The target is the bromodomain of zebrafish tyrosine-protein kinase BAZ1B.

Target sequence: RKKDVELQKCEEILQKIMKFRHSWPFREPVSAEEAEDYQDVITSPMDLTTMQGKFKSSEYHSASDFIEDMKLIFSNAEEYNQPSSNVLTCMSRTEEAFVELLQKS

Starting nanobody, numbered sequentially along the chain: EVQLLESGGGLVQPGGSLRLSCAASGRLENVILMAWFRQAPGKERELVSEIWFDGSTAYADSVKGRFTISRDNSKNTLYLQMNSLKPEDTAVYYCNAFEVYGGRLEDYWGQGTLVTVSS

A model of the two together, with the target as the first chain:
């Protein structure tokens, strides 16, 4: 099955975000060992590696679906973490990079 | 808070046409992408069409050649012209928009408008 040109652009953006210096808090699923109460607070977890898997499994059918997952990573971080935390600083910088990539595509 | 409101749905016979509109209740400043999705009873929501900030478009294979997405930038209104309608097009149609507002990526969805294609 051939990829949509727009979905191919989204996958390229994801690869760049994975390598972005400040994306490290979002690269892997949050484990119970890292945050014991995470599943009590966050009902729909998402991370960059899971998104890569969704591309490999052809689970994204639109750019909207992809952008929604990326936004979910940011909203989960905002919901779980304290306002002054390093994770939210990383979130803000990662979101800024993501928006720039979307606007250059 | 921006709200999206769809209109133009209704009952139409096979082979007929409808034009859907989606109006934003407030100003959309820096739109990245607007889209139409649809959901038939018992099915997952699926993309119908999308239009990017640069005017480029994409369509689901099932609607290519029959549906046309367009946007009036001056009014922040999204349209879907649906021609040669088939019973399989019966669904609730949803408007979706992504914009950058206050440095943040914002996601909006309308409540939907029902399109029924039946004799």
């Amino acid at each position: 099955r051939k990829k949509d040109v727009e979905l191919q652009k989204c996958e390229e953006i994801l690869q760049k975000i994975m390598k972005f210096r400040h994306s490290w808090p979002f690269r892997e699923p949050v484990s119970a060992e890292e945050a014991e109460d995470y599943q009590d607070v966050i009902t729909s977890p998402m991370d960059l590696t899971t998104m890569q898997g969704k591309f490999k499994s052809s689970e994204y059918h639109s750019a909207s679906d992809f952008i929604e997952d990326m936004k979910l990573i940011f909203s989960n971080a905002e919901e779980y973490n304290q306002p002054s935390s390093n994770v939210l600083t990383c979130m803000s910088r990662t979101e800024e990079a993501f928006v720039e990539l979307l606007q250059k595509s | 808070e921006v709200q999206l409101l769809e209109s133009g749905g209704g009952l139409v016979q096979p082979g007929g046409s409808l034009r859907l509109s989606c109006a934003a209740s407030g100003r959309l400043e820096n739109v990245i992408l607007m889209a139409w999705f649809r959901q038939a009873p018992g099915k997952e929501r699926e993309l119908v069409s999308e239009i990017w900030f640069d005017g480029s478009t994409a369509y689901a294979d099932s609607v290519k050649g029959r549906f046309t997405i367009s946007r009036d930038n001056s009014k922040n209104t999204l349209y879907l012209q649906m021609n040669s309608l088939k019973p399989e097009d019966t669904a609730v149609y949803y408007c979706n928009a992504f914009e950058v507002y206050g440095g943040r990526l914002e996601d909006y969805w309308g409540q939907g408008t029902l399109v029924t294609v039946s004799s």

All structures and outcomes here come from computational prediction rather than measurement, and real binding may differ.

The first trial changes phenylalanine 98 to tryptophan in the nanobody's CDR3 loop, which is predicted to help binding. Phenylalanine rests against the target's Ser64, Ile67 and Glu68. Tryptophan keeps those contacts, reaches Lys71 and hydrogen bonds to Ser64, so its broader ring probably covers this helix better. The binder's Asp107 also moves away from the like-charged target Glu68. This variant becomes the working design.

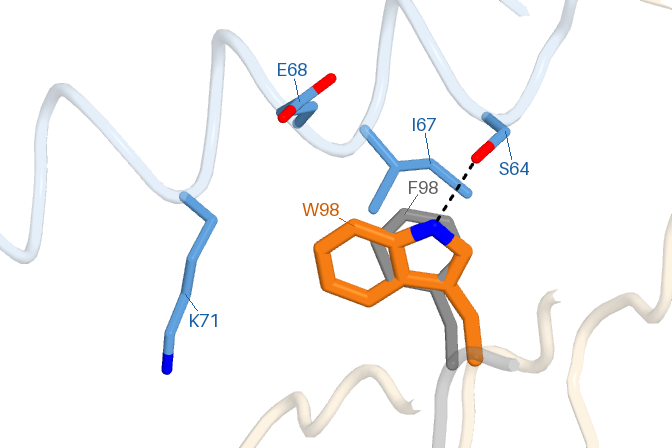
Phenylalanine 98 to tryptophan beside target Ser64, Ile67, Glu68 and Lys71, with the old side chain gray, the new one orange and target residues blue. In every panel, a dashed line is a polar contact in that particular model; a bond that most other predictions lack is treated as absent in the text.

With glycine 103 to alanine and leucine 105 to glutamine, both in CDR3, predicted affinity drops sharply. Gly103 only grazes the target's Val99, while Leu105 nestles against its Phe98, Val99 and Leu102. The variant has no reliable docked structure. A polar amide may suit that greasy patch poorly, though either replacement could be responsible.

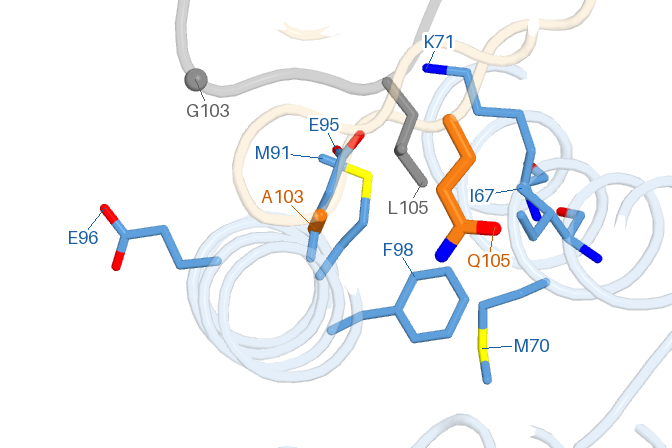
Leucine 105 to glutamine and glycine 103 to alanine, overlaid on the earlier pose near target Ile67, Glu95 and Phe98.

Changing glutamate 50 to methionine in CDR2 has an unfavorable predicted effect. Both side chains touch the target's Ala63, but only glutamate hydrogen bonds to its backbone, which suggests that a polar group is useful here. The binder's Leu33 and Leu105 also lose some packing, and Glu50 stays.

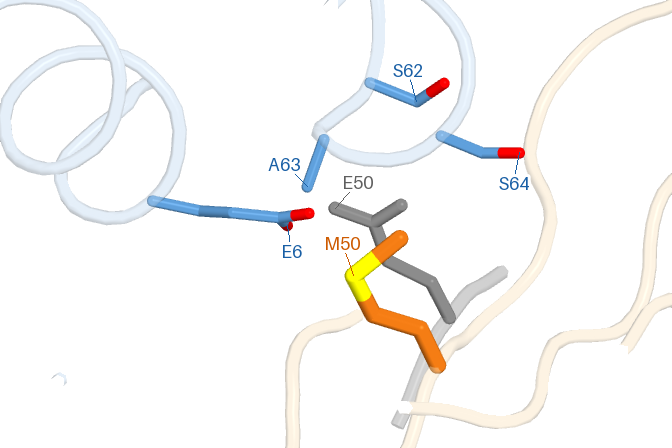
Glutamate 50 to methionine near target Glu6, Ser62, Ala63 and Ser64.

Next to the working design, a variant changing tryptophan 98 to tyrosine is expected to bind far worse. Tyrosine holds on to the target's Ile67 but loses Ser64, Glu68 and Lys71. An aromatic ring alone seems insufficient, and the size and shape of tryptophan probably matter.

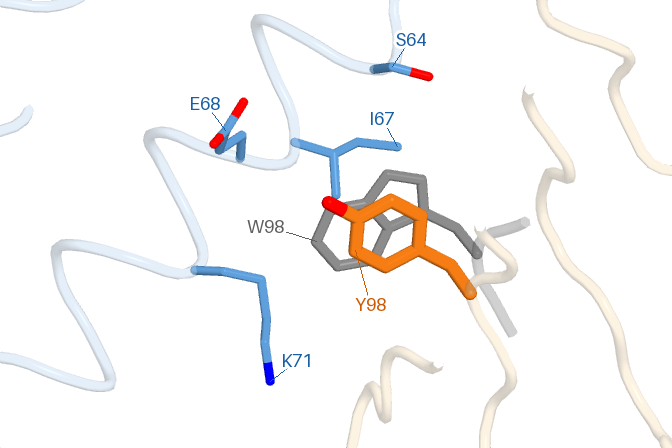
Tryptophan 98 to tyrosine beside target Ser64, Ile67, Glu68 and Lys71.

When valine 100 to tyrosine is applied in CDR3, modelled binding strengthens. Either residue leans on the target's Val99. Elsewhere, the binder's Ala58 picks up target Lys2, while its Leu33 and Glu50 give up contacts around target Ala63. These shifts offer no clear explanation for the gain. Tyr100 joins the working design.

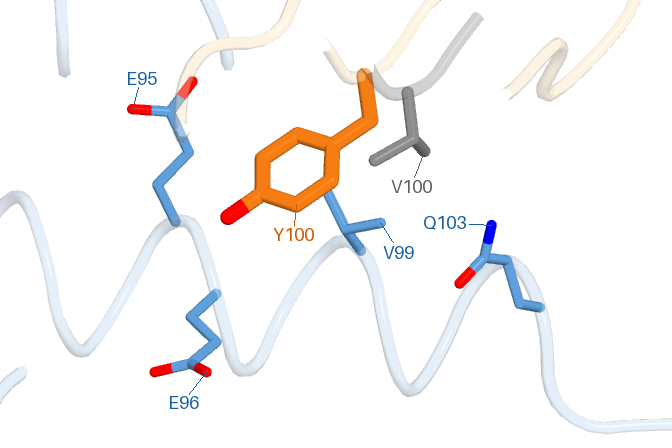
Valine 100 to tyrosine near target Glu95, Glu96, Val99 and Gln103.

Pairing alanine 58 to asparagine in CDR2 with tyrosine 100 to alanine is predicted to help binding. Ala58 lies against the target's Lys2 and Lys3, whereas the asparagine amide hydrogen bonds to its Glu6 and the backbone of His61. Ala100 only brushes target Val99 and Gln103, so a large side chain appears unnecessary there. The binder's Leu33 regains its packing, though Trp98 loses its hydrogen bond. The credit cannot be divided, and both replacements carry forward.

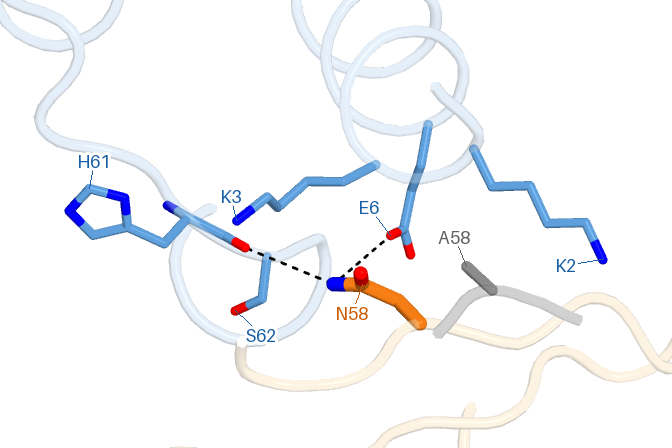
Alanine 58 to asparagine among target Lys2, Lys3, Glu6, His61 and Ser62.

Under leucine 105 to asparagine, computed affinity falls steeply, and no convincing complex emerges. Leucine sits against the target's Phe98, Val99 and Leu102 while backbone hydrogen bonds link it to Lys71 and Glu95. Asparagine is similar in size but polar, and burying it on nonpolar surface would cost it favorable interactions with water. Since it is the only replacement, this trial points directly to Leu105 as a likely anchor.

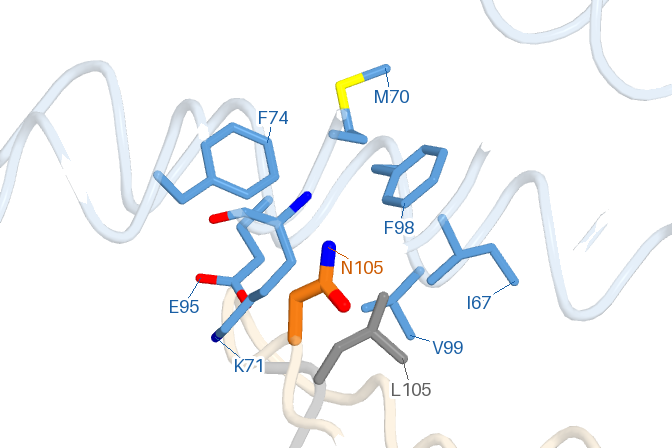
Leucine 105 to asparagine, overlaid on the earlier pose near target Ile67, Lys71, Phe98 and Val99.

The predicted effect of methionine 34 to tyrosine in CDR1, together with tryptophan 98 to phenylalanine, is strongly unfavorable. Neither residue at 34 makes lasting contact with the target. Phenylalanine touches target Ser64, Ile67 and Glu68 but misses Lys71, and the binder's Asp107 again approaches Glu68. The smaller ring is a plausible cause, although Tyr34 could disturb the nanobody from within.

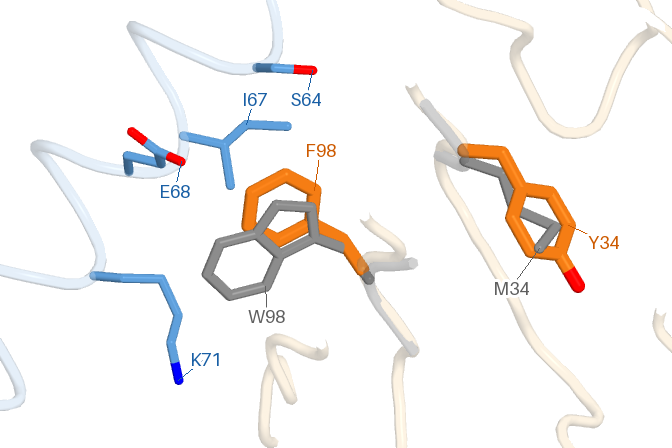
Tryptophan 98 to phenylalanine and methionine 34 to tyrosine, with target Ser64, Ile67, Glu68 and Lys71.

A variant combining alanine 35 to histidine in CDR1 with arginine 104 to glutamate in CDR3 should bind much worse than the working design. Arg104 forms a salt bridge with the target's Glu78 and lies along its Glu95. Glutamate puts a negative charge beside both, which likely repels them. His35 presses on target Ser64 where alanine hardly reaches, and the binder's Leu33 and Phe37 lose that contact, so crowding may contribute too.

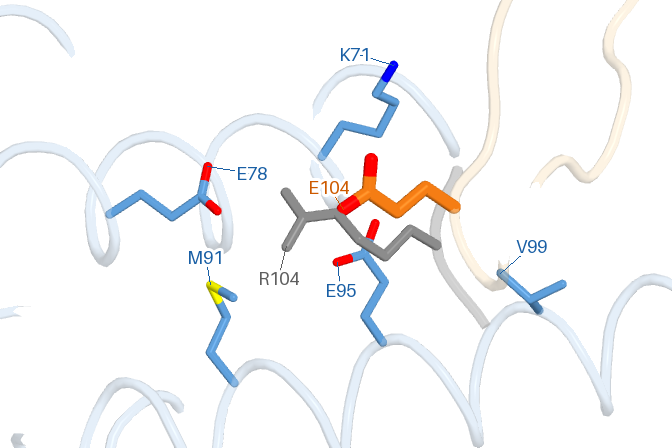
Arginine 104 to glutamate near target Lys71, Glu78 and Glu95.

With serine 56 to glycine in CDR2, predicted binding is essentially unchanged. Serine has no consistent target contact, and glycine just skims the target's Glu6. The binder's Asn58 loses its hydrogen bond to Glu6 at no evident cost. The working design keeps Ser56.

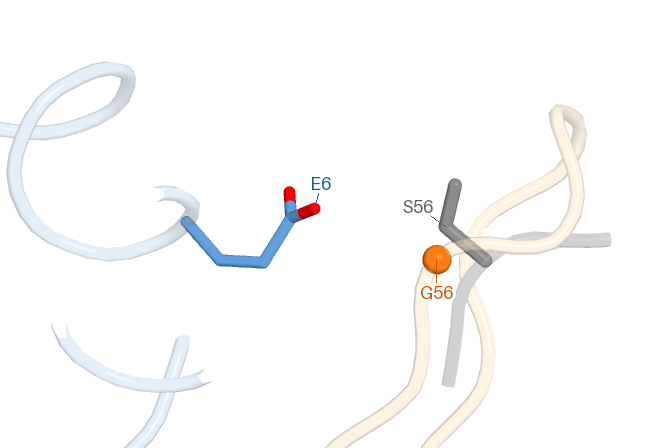
Serine 56 to glycine beside target Glu6.

Changing glutamate 99 to alanine in CDR3 is roughly neutral in the prediction. Neither side chain engages the target, so there is probably little to lose. The bond between binder Asn58 and target Glu6 disappears again, suggesting that it is dispensable. Glu99 stays.

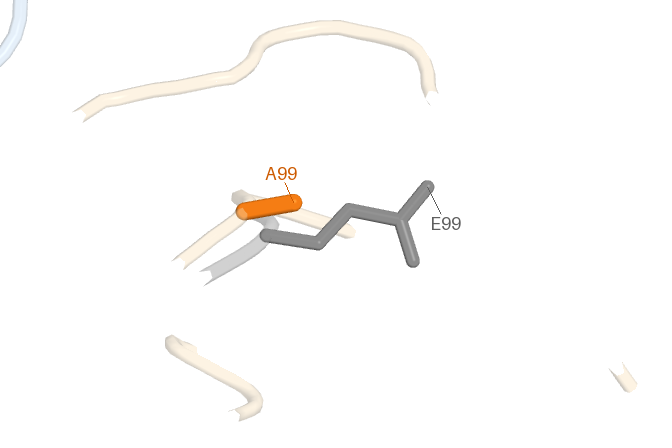
Glutamate 99 to alanine, with no target residue close enough to draw.

Under leucine 33 to serine in CDR1 and arginine 104 to aspartate, expected affinity drops heavily, and the variant's placement becomes uncertain. Leu33 covers the target's Ala63 and Ser64, which little serine may struggle to do. Aspartate would bring negative charge toward target Glu78 and Glu95. Either replacement, or both, could explain the loss.

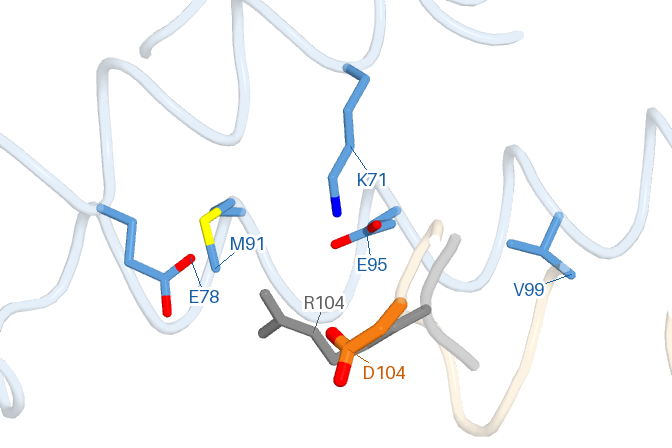
Arginine 104 to aspartate, overlaid on the earlier pose near target Lys71, Glu78 and Glu95.

Glutamate 50 to arginine plus leucine 105 to methionine has a very unfavorable predicted effect, leaving no dependable binding arrangement. In the working design, Glu50 hydrogen bonds to the target's Ser64 and the backbone of Ala63 and Ser64. Arginine is longer and donates hydrogen bonds where glutamate accepts them. Methionine stays hydrophobic but lacks leucine's branched shape. The trial cannot separate these possible mismatches.

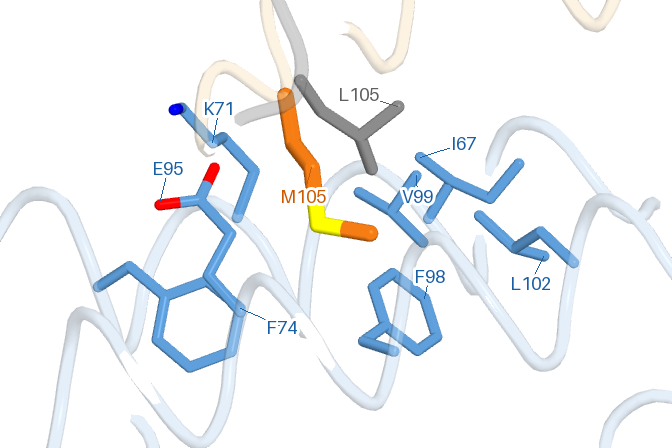
Leucine 105 to methionine, overlaid on the earlier pose near target Phe98, Val99 and Leu102.

Compared with the working design, asparagine 58 to phenylalanine with arginine 104 to valine is predicted to bind far worse, again without a trustworthy structure. Phenylalanine cannot make the amide's hydrogen bonds to target Glu6 and His61, and valine cannot form the salt bridge to target Glu78. Losing polar contacts at both sites may be too much, though their shares are unknown.

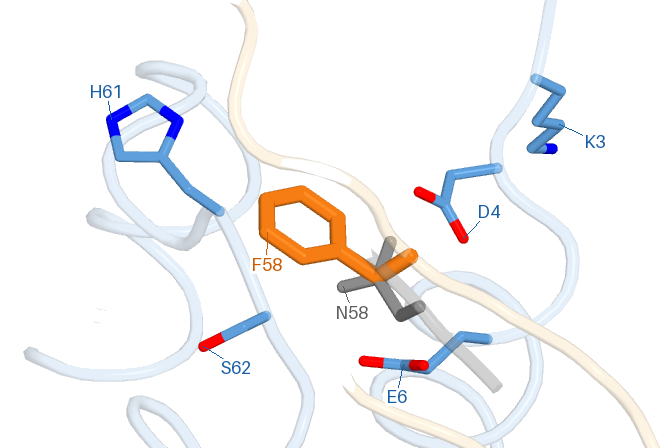
Asparagine 58 to phenylalanine near target Lys3, Glu6, His61 and Ser62.

When leucine 33 to phenylalanine and glutamate 50 to threonine are applied together, modelled binding holds about steady. Phe33 keeps the target's Ala63 and Ser64 and adds Ile67. Thr50 gives up glutamate's bonds around target Ser64, but replaces a like-charge encounter with Glu6 by a hydrogen bond. Gains and losses may cancel, and neither replacement is adopted.

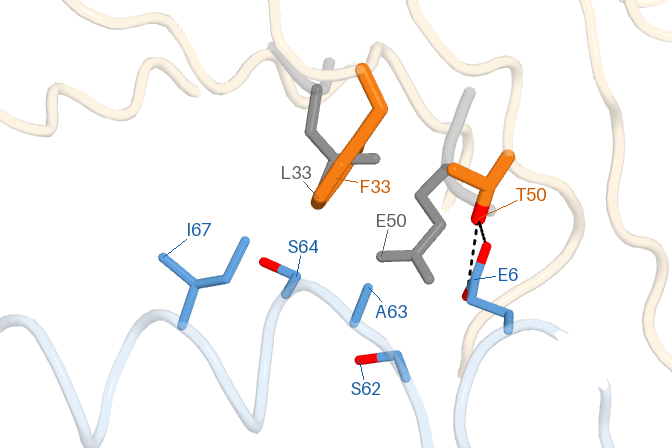
Glutamate 50 to threonine and leucine 33 to phenylalanine near target Glu6, Ala63, Ser64 and Ile67.

On its own, tryptophan 98 to phenylalanine is predicted to hurt binding badly. Phenylalanine touches the target's Ser64, Ile67 and Lys71 but loses Glu68. This replacement is therefore enough to cause a large drop without Tyr34. Because Trp98 has no hydrogen bond to the target in the working design, its advantage probably lies in spanning Ile67, Glu68 and Lys71 at once.

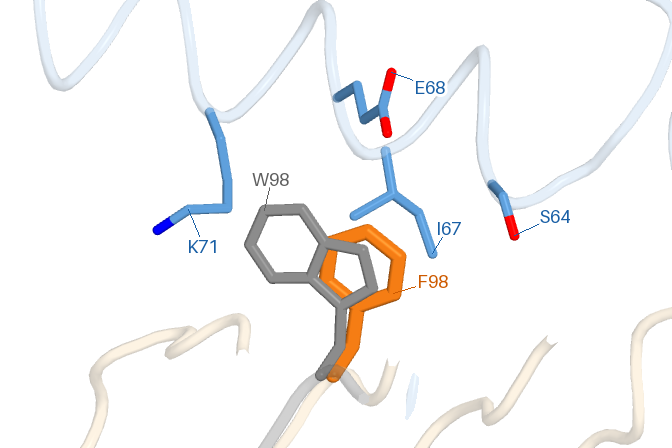
Tryptophan 98 to phenylalanine beside target Ser64, Ile67, Glu68 and Lys71.

The best design overall carries alanine 58 to asparagine, phenylalanine 98 to tryptophan and valine 100 to alanine. Its interface is modelled with confidence, and it is predicted to bind far better than the starting nanobody.

Final sequence: EVQLLESGGGLVQPGGSLRLSCAASGRLENVILMAWFRQAPGKERELVSEIWFDGSTNYADSVKGRFTISRDNSKNTLYLQMNSLKPEDTAVYYCNAWEAYGGRLEDYWGQGTLVTVSS

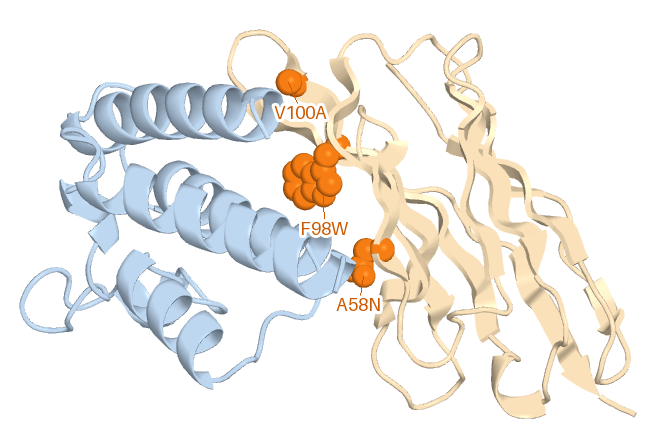
The final complex, with the target pale blue, the binder pale orange and side chains that differ from the start as orange spheres.

For this target, the predictions most clearly favor two CDR3 side chains: tryptophan at 98, across the target's Ile67, Glu68 and Lys71, and leucine at 105, against its Phe98, Val99 and Leu102. They also appear to favor a positive arginine at 104 near target Glu78 and Glu95, although it is only ever replaced alongside another residue.

Around the target's Glu6 and its stretch from His61 to Ser64, the favored designs offer hydrogen-bonding side chains at binder positions 50 and 58 and a sizeable hydrophobic one at 33. The binder's Ile32, Trp52 and Phe53 add untested packing around target Leu102 and Gln103, while binder positions 56, 99 and 100 seem to accept small residues. The predictions argue against smaller rings at 98, polar side chains at 105, methionine at 50 and, less certainly, negative charge at 104.